A phenylalanine on a loop, flanked by strand residues and an acidic patch, marks this site on the C2 tensin-type domain of cnrN, a phosphatidylinositol 3,4,5-trisphosphate 3-phosphatase from Dictyostelium discoideum. All structures and binding effects described here are computed, and none was measured in a laboratory.

Target sequence: EFVLTFRSIELGPLTKDQANSLSFEIFEHAKEPILNFASSSNSIQIVPINNDNSESNNNNNNNNNNNNNNNNQQQQLYKIIILIQKKVQNDVLIRVYRGDTGKGKGKMKKQIFHLIFNIAFVNLDQCLFGMNEFDHFKSSKKYDPNLQMECRFQNN

Starting minibinder, 86 residues: LIEALREVIGDLRGAIRAVERGENAREYLKRLGRFFAQQPFPEDLYEKLIRAAPGYFQRGEQAPLLDALREVLPAAIRMLREELAS

In silico complex, binder last:
Amino acid sequence: EFVLTFRSIELGPLTKDQANSLSFEIFEHAKEPILNFASSSNSIQIVPINNDNSESNNNNNNNNNNNNNNNNQQQQLYKIIILIQKKVQNDVLIRVYRGDTGKGKGKMKKQIFHLIFNIAFVNLDQCLFGMNEFDHFKSSKKYDPNLQMECRFQNN
Amino acid sequence: LIEALREVIGDLRGAIRAVERGENAREYLKRLGRFFAQQPFPEDLYEKLIRAAPGYFQRGEQAPLLDALREVLPAAIRMLREELAS
Repeated sequence: EFVLTFRSIELGPLTKDQANSLSFEIFEHAKEPILNFASSSNSIQIVPINNDNSESNNNNNNNNNNNNNNNNQQQQLYKIIILIQKKVQNDVLIRVYRGDTGKGKGKMKKQIFHLIFNIAFVNLDQCLFGMNEFDHFKSSKKYDPNLQMECRFQNN
Repeated sequence: LIEALREVIGDLRGAIRAVERGENAREYLKRLGRFFAQQPFPEDLYEKLIRAAPGYFQRGEQAPLLDALREVLPAAIRMLREELAS
């Protein structure tokens, strides 16, 4: 019986508004989902993505005009890091929502995509899913085209 | 279903060729695993892939995976033919 520890998810790049609004649920069994993990504000870290190479090297003010306006052109991007630490086996379903994950409060959340895979087919060192692998992602044009999800697993 | 089976057959052929050539088959296999997680498929064939895949993904073991893929490909082709006949 093949079992892994699902350690974490990273998702990005995202705008600040996107990063602050997303939540995650992880299920076992894609066809009759059984909830295994649900993210909360305590399990989510939102980390800025640094462009550490460009601004210090090329700040010769090529854009000497209206330099304050340039901050809006390079919107700060973020990634989400979710700590999970749950055992999973077989088929895994990840649902990603925008809005609060309410526990019966009737709060509006909307699933923006989901992802299904079997853990037998994951690479423990690097398990990456690109945007073309997200199912039912109808709002995909609102997101960075390089958006990807990294899932990390551990034997034991 | 017909279009999904065509993609699966393509991915099975791609995976077989990649493993035979010593090339990276992981992306083909990841897509196949997503299909099998969502669709009814002969369980004995799916189980053979499930048993062979960790050895390939984690240790690069090729022969068990290649054997499993070569069993699954004809089954997928038969399923497509049956869907087209209905």

That phenylalanine, target Phe121, meets the binder's helix 3. From helix 2, binder Lys30 and Arg34 form salt bridges with target Glu133 and Asp135, respectively. Each variant is compared with the current lead, initially the starting design.

## Positions 38 and 46

What does Gln38→Phe/Tyr46→Met do? It gives a slight predicted gain and becomes the current lead. Binder Phe38 only grazes target Ile116, where glutamine packed, and binder Met46 gives up tyrosine's hydrogen bonds to target Asp91 and Asn118. New helix 2 contacts may compensate: binder Arg26, Gly33 and Phe36 engage target Asn123, Asn118 and Phe121, respectively.

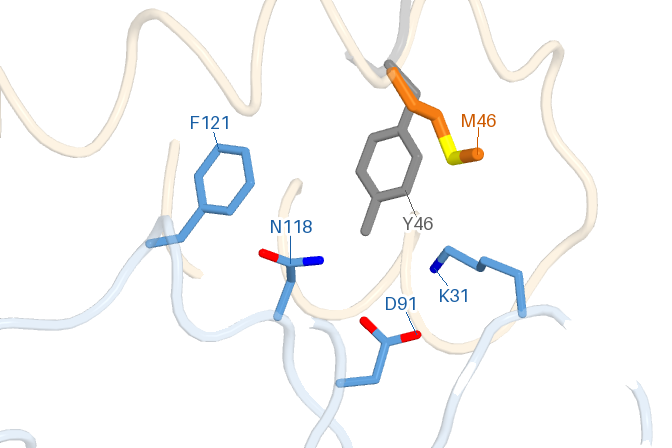
Tyr46→Met, with the old side chain gray, the new one orange, and target Lys31, Asp91, Asn118 and Phe121 blue. Only one of the repeated predictions is pictured each time, with dashes for its possible hydrogen bonds; a bond that most other predictions lack is treated as absent in the text.

## Position 54

How does Pro54→Arg fare in helix 3? It is less likely to bind, by the model. Arginine keeps proline's packing against target Phe2 and Ala120 and adds hydrogen bonds to the backbone of target Glu1 and Phe2. However, binder Arg34 loses its hold on target Phe117 and the Glu133 backbone, which may outweigh the additions.

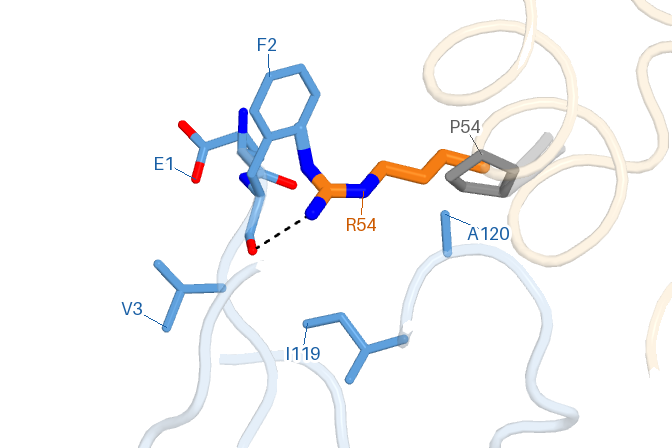
Pro54→Arg beside target Glu1, Phe2 and Ala120.

## Position 50

What follows from Ile50→Tyr? The mutation is expected to reduce affinity. Isoleucine, on helix 3, rests against target Asn118, Ala120 and Phe121, while tyrosine misses Ala120. The backbone hydrogen bond between binder Gly33 and target Asn118 also goes, suggesting that the larger ring disturbs the fit.

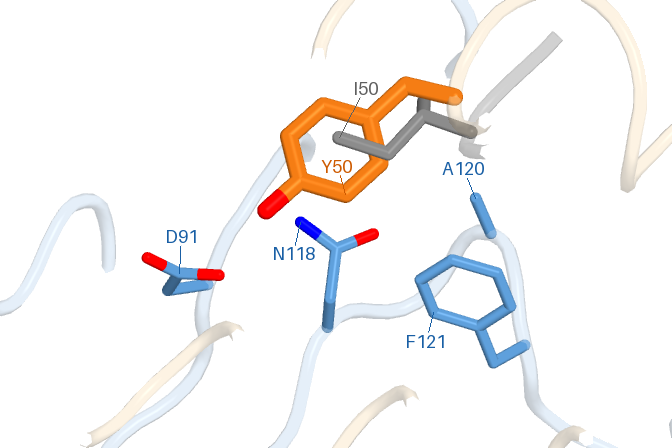
Ile50→Tyr with target Asn118, Ala120 and Phe121.

## Positions 26, 33 and 50

What happens with Arg26→Thr/Gly33→Val/Ile50→Met? The predicted loss is large. The original residues contact the target between Asn118 and Asn123, but the variant cannot be placed reliably, so its contacts are unknown. Valine might obstruct the close backbone approach that glycine allows, although no mutation is isolated here.

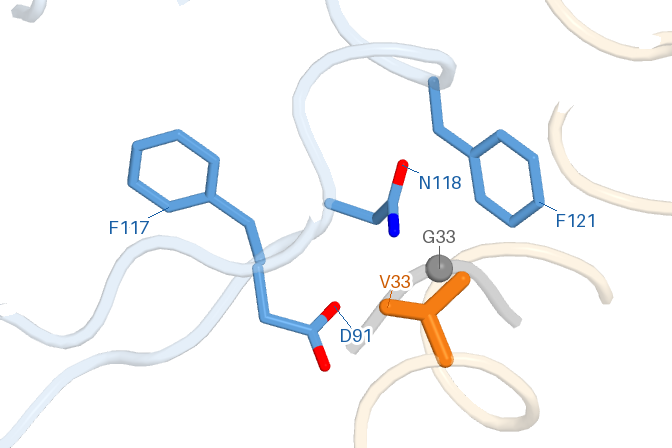
Gly33→Val with target Phe117, Asn118 and Phe121.

## Position 57

How does Phe57→Leu compare? It is expected to enhance affinity and is carried forward. On helix 3, phenylalanine spans target Phe121, Val122 and Asn123, whereas leucine keeps only Phe121. Binder Leu29 and Leu49 now reach that ring too, so the smaller side chain may let the helices settle around it.

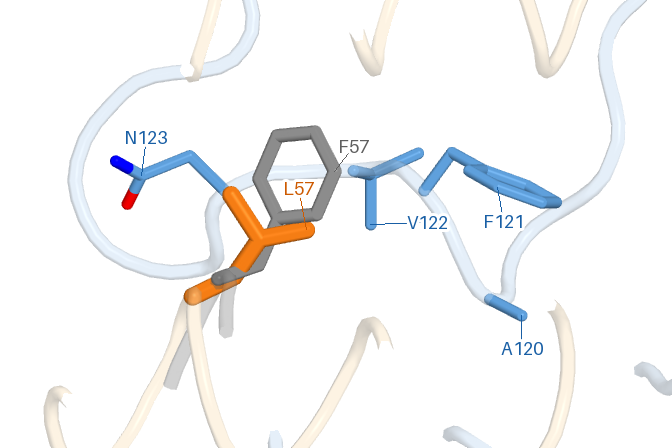
Phe57→Leu near target Phe121, Val122 and Asn123.

## Positions 30, 36 and 50

What comes of Lys30→His/Phe36→Tyr/Ile50→His? By the model, binding is far less likely. Binder His30 has a hydrogen bond to target Glu133 in place of lysine's salt bridge. Binder Tyr36 and His50 still touch target Phe121 but bring polar groups beside it. Either the lost charge or the added polarity could be costly.

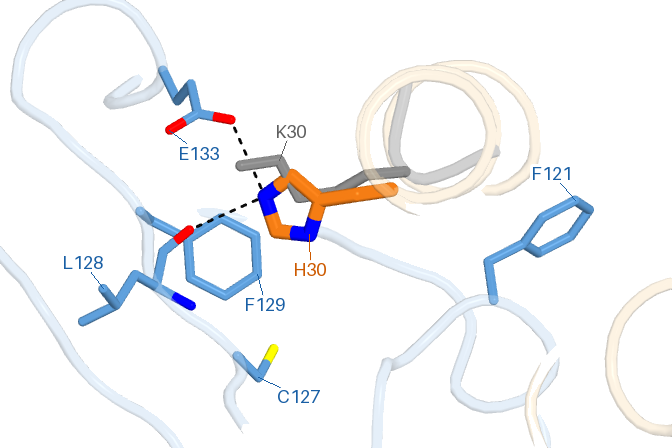
Lys30→His with target Leu128, Phe129 and Glu133.

## Positions 32 and 46

What is the effect of Leu32→Ile/Met46→Tyr? It brings a large predicted loss. Unlike methionine, binder Tyr46 hydrogen-bonds to target Asn118 and touches Phe121, but binder Leu29 and Phe36 leave that ring. Neither side chain at binder position 32 holds a target contact, though beta-branched isoleucine could unsettle helix 2.

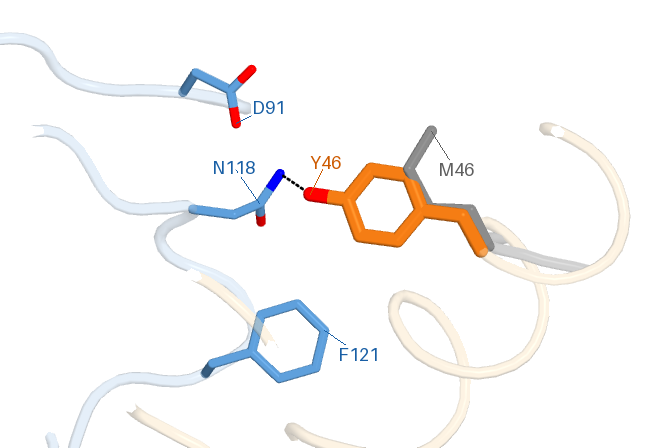
Met46→Tyr near target Asp91, Asn118 and Phe121.

## Positions 27 and 46

How does Glu27→Gln/Met46→Tyr turn out? Affinity is expected to fall. Binder Gln27 removes a negative charge near target Glu133, which should ease repulsion, and binder position 46 has no lasting contact before or after. Binder Gln58 loses its hydrogen bond to target Asn155, but the contacts offer no clear explanation.

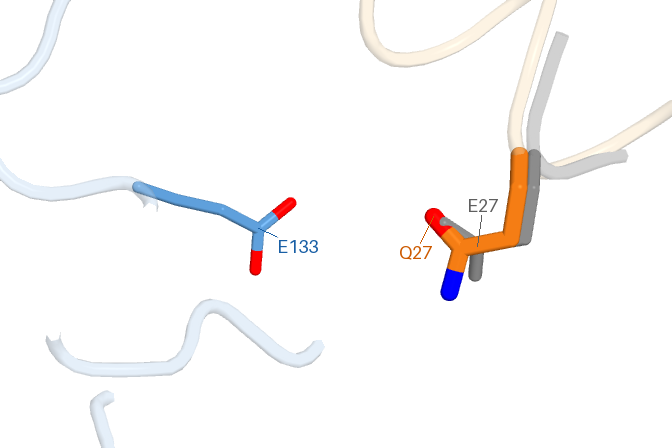
Glu27→Gln beside target Glu133.

## Positions 27, 38 and 49

What does Glu27→Gln/Phe38→Gln/Leu49→Ala bring? This variant is more likely to bind, by the model, and becomes the current lead. The like charge near target Glu133 is gone, and the restored binder Gln38 lies against target Ile116 and hydrogen-bonds to Asp135. Binder Ala49 largely withdraws from target Phe121 as binder Leu32 reaches it. Any of the three mutations may contribute.

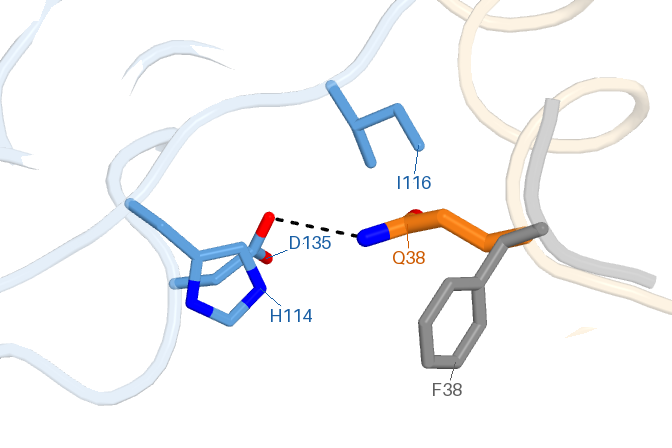
Phe38→Gln with target His114, Ile116 and Asp135.

## Positions 39 and 46

Where does Gln39→His/Met46→Tyr leave the design? The result is a predicted loss. In the binder's loop, position 39 drops its backbone hydrogen bond to target Lys31. Binder Tyr46 adds hydrogen bonds to target Asp91 and Asn118, while binder Leu32 and Arg34 part from target Phe121 and Phe117, respectively. The new bonds may not repay that lost packing.

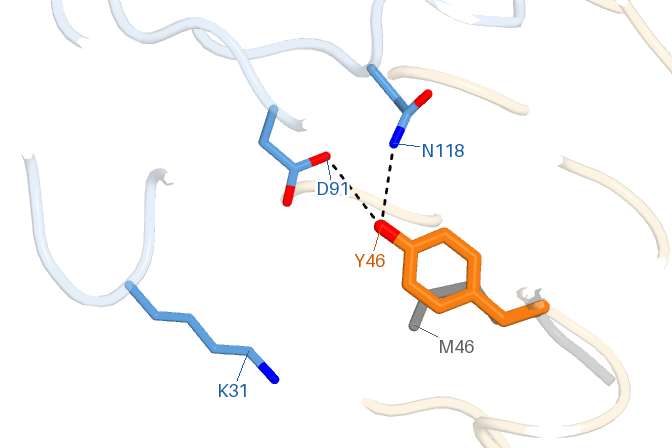
Met46→Tyr with target Lys31, Asp91 and Asn118.

## Positions 53 and 54

How does the binder respond to Ala53→Phe/Pro54→Trp? The pair is expected to reduce affinity sharply. In the current lead, these compact helix 3 residues sit against target Phe121, Phe2 and Ala120. The variant has no dependable bound arrangement, plausibly because there is too little room for the rings.

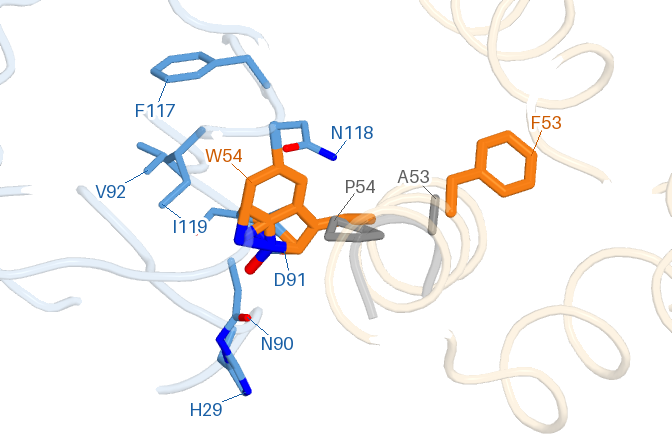
Ala53→Phe/Pro54→Trp, with the old binder laid onto the new pose, near target Asp91, Phe117 and Asn118.

## Position 39

What does Gln39→His do alone? Predicted binding is essentially unchanged, and the current lead stays. The backbone bond to target Lys31 disappears again, so it seems dispensable. This points to Met46→Tyr as the source of the loss when the two are paired.

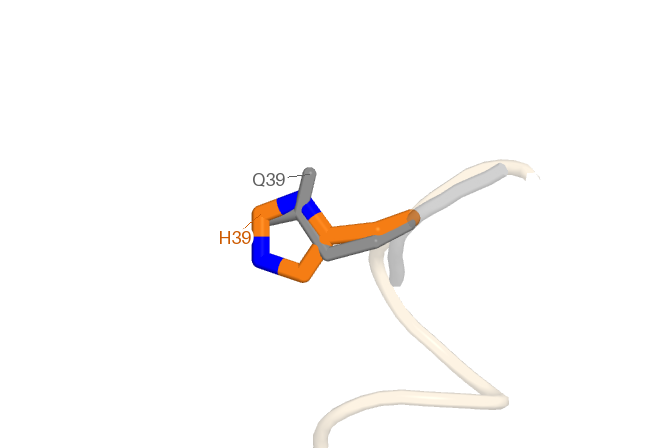
Gln39→His, with no target residue close enough to be drawn.

## Positions 26 and 46

How does Arg26→Asp/Met46→Tyr fare? It is about as likely to bind, by the model, and is not kept. Binder Asp26 hydrogen-bonds to target Asn123, replacing arginine's packing, while binder Tyr46, like methionine, forms no persistent contact. Tyrosine may be harmless in this setting, or aspartate may offset its cost.

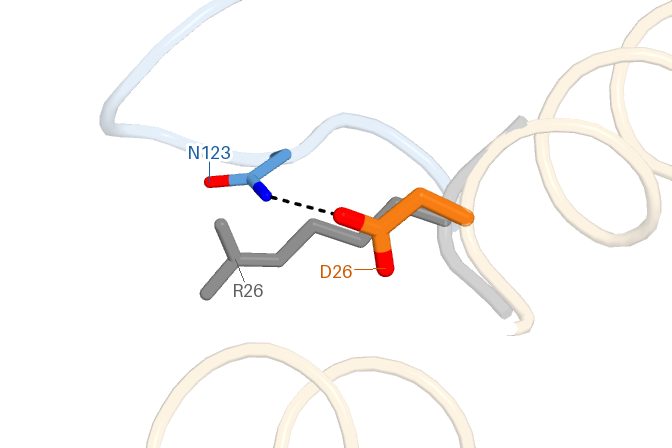
Arg26→Asp beside target Asn123.

## Positions 26, 34 and 50

What results from Arg26→Asp/Arg34→Lys/Ile50→Ala? Expected affinity stays level, leaving the current lead in place. Binder Asp26 again bonds to target Asn123, and binder Lys34 lets go of target Glu133 but preserves the Asp135 salt bridge. Binder Ala50 retains only the contact with target Phe121. Keeping the charge pair and some nonpolar packing may suffice.

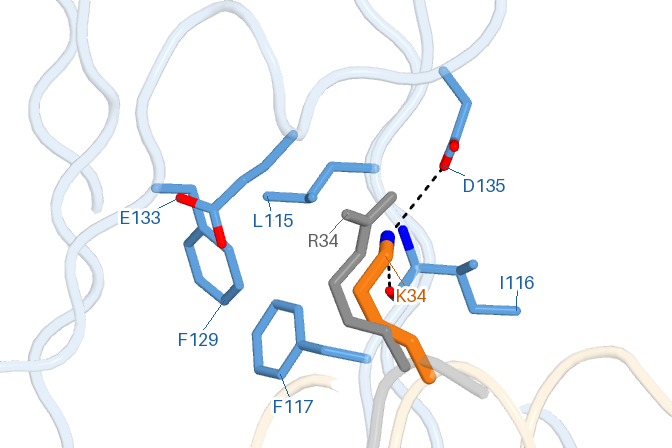
Arg34→Lys with target Ile116, Phe117, Glu133 and Asp135.

## Position 54 again

What does Pro54→Arg do in the current lead? Here the predicted loss is large. Arginine still lies against target Phe2 and Ala120, now without its earlier hydrogen bonds. Binder Gly33 and Gln38 lose their bonds to target Asn118 and Asp135, suggesting that the long side chain shifts the wider interface.

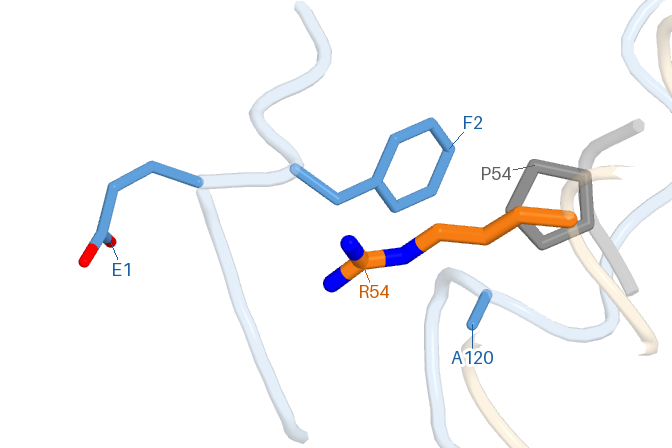
Pro54→Arg near target Glu1, Phe2 and Ala120.

## Positions 26, 51 and 58

How does Arg26→Asn/Arg51→Lys/Gln58→His compare? The model makes binding less likely. Binder Asn26 only brushes target Asn123, and binder Lys51 lacks arginine's salt bridge to target Glu1. Binder His58 stays against target Leu124 but loses the bond to Asn155. These small sacrifices may add up.

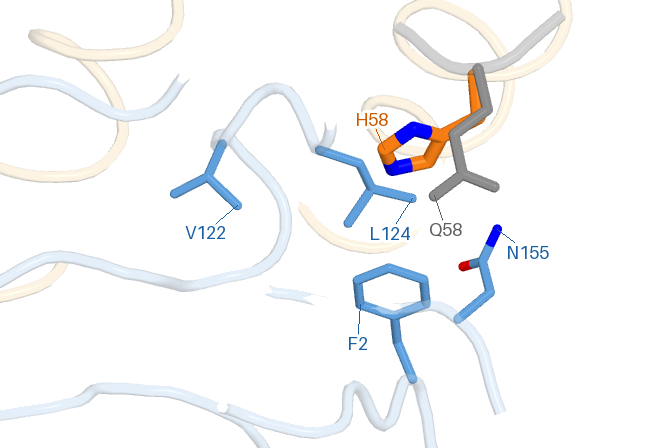
Gln58→His with target Leu124 and Asn155.

## Positions 26, 30 and 34

What happens with Arg26→Asp/Lys30→Arg/Arg34→Lys? No clear change in affinity is predicted, and the variant is not adopted. Binder Asp26 bonds to target Asn123, while binder Arg30 and Lys34 maintain the salt bridges to target Glu133 and Asp135. Positive charge seems to matter more than which residue supplies it.

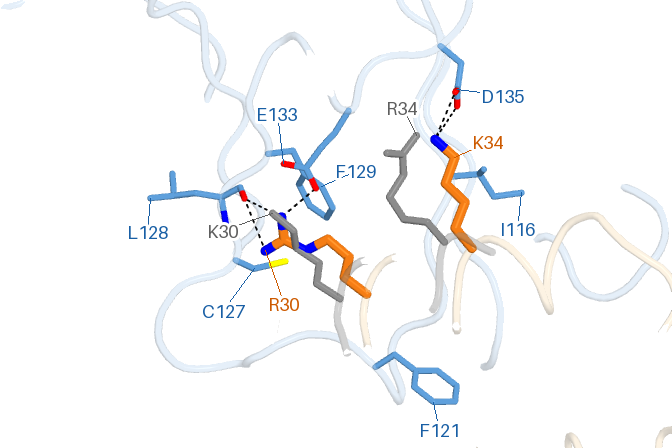
Lys30→Arg/Arg34→Lys with target Phe129, Glu133 and Asp135.

## What the target wants

The best design overall carries Glu27→Gln/Tyr46→Met/Leu49→Ala/Phe57→Leu, with Gln38 back as it began, and shows a large predicted gain over the start.

Final sequence: LIEALREVIGDLRGAIRAVERGENARQYLKRLGRFFAQQPFPEDLMEKAIRAAPGYLQRGEQAPLLDALREVLPAAIRMLREELAS

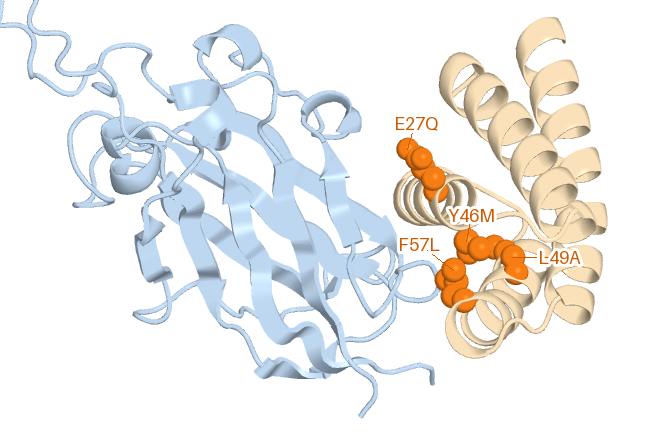
The final complex, with the target pale blue, the binder pale orange and side chains that differ from the start as orange spheres.

The predictions favor a nonpolar cradle for target Phe121, formed by binder Leu29, Leu32, Phe36, Ile50, Ala53 and Leu57, with leucine preferred to phenylalanine at 57. They also favor lysine or arginine at binder positions 30 and 34, facing target Glu133 and Asp135. Neutral Gln27, hydrogen-bonding Gln38 and small Ala49 in the binder are supported as a group. The best design also keeps Gly33 against the target backbone, and its Arg51 and Gln58 make polar contacts with target Glu1 and Asn155.

On the binder, the predictions disfavor tyrosine at 50, arginine at 54, paired large rings at 53 and 54, and usually tyrosine at 46. Extra hydrogen bonds appear to offer little when they come at the expense of close packing elsewhere.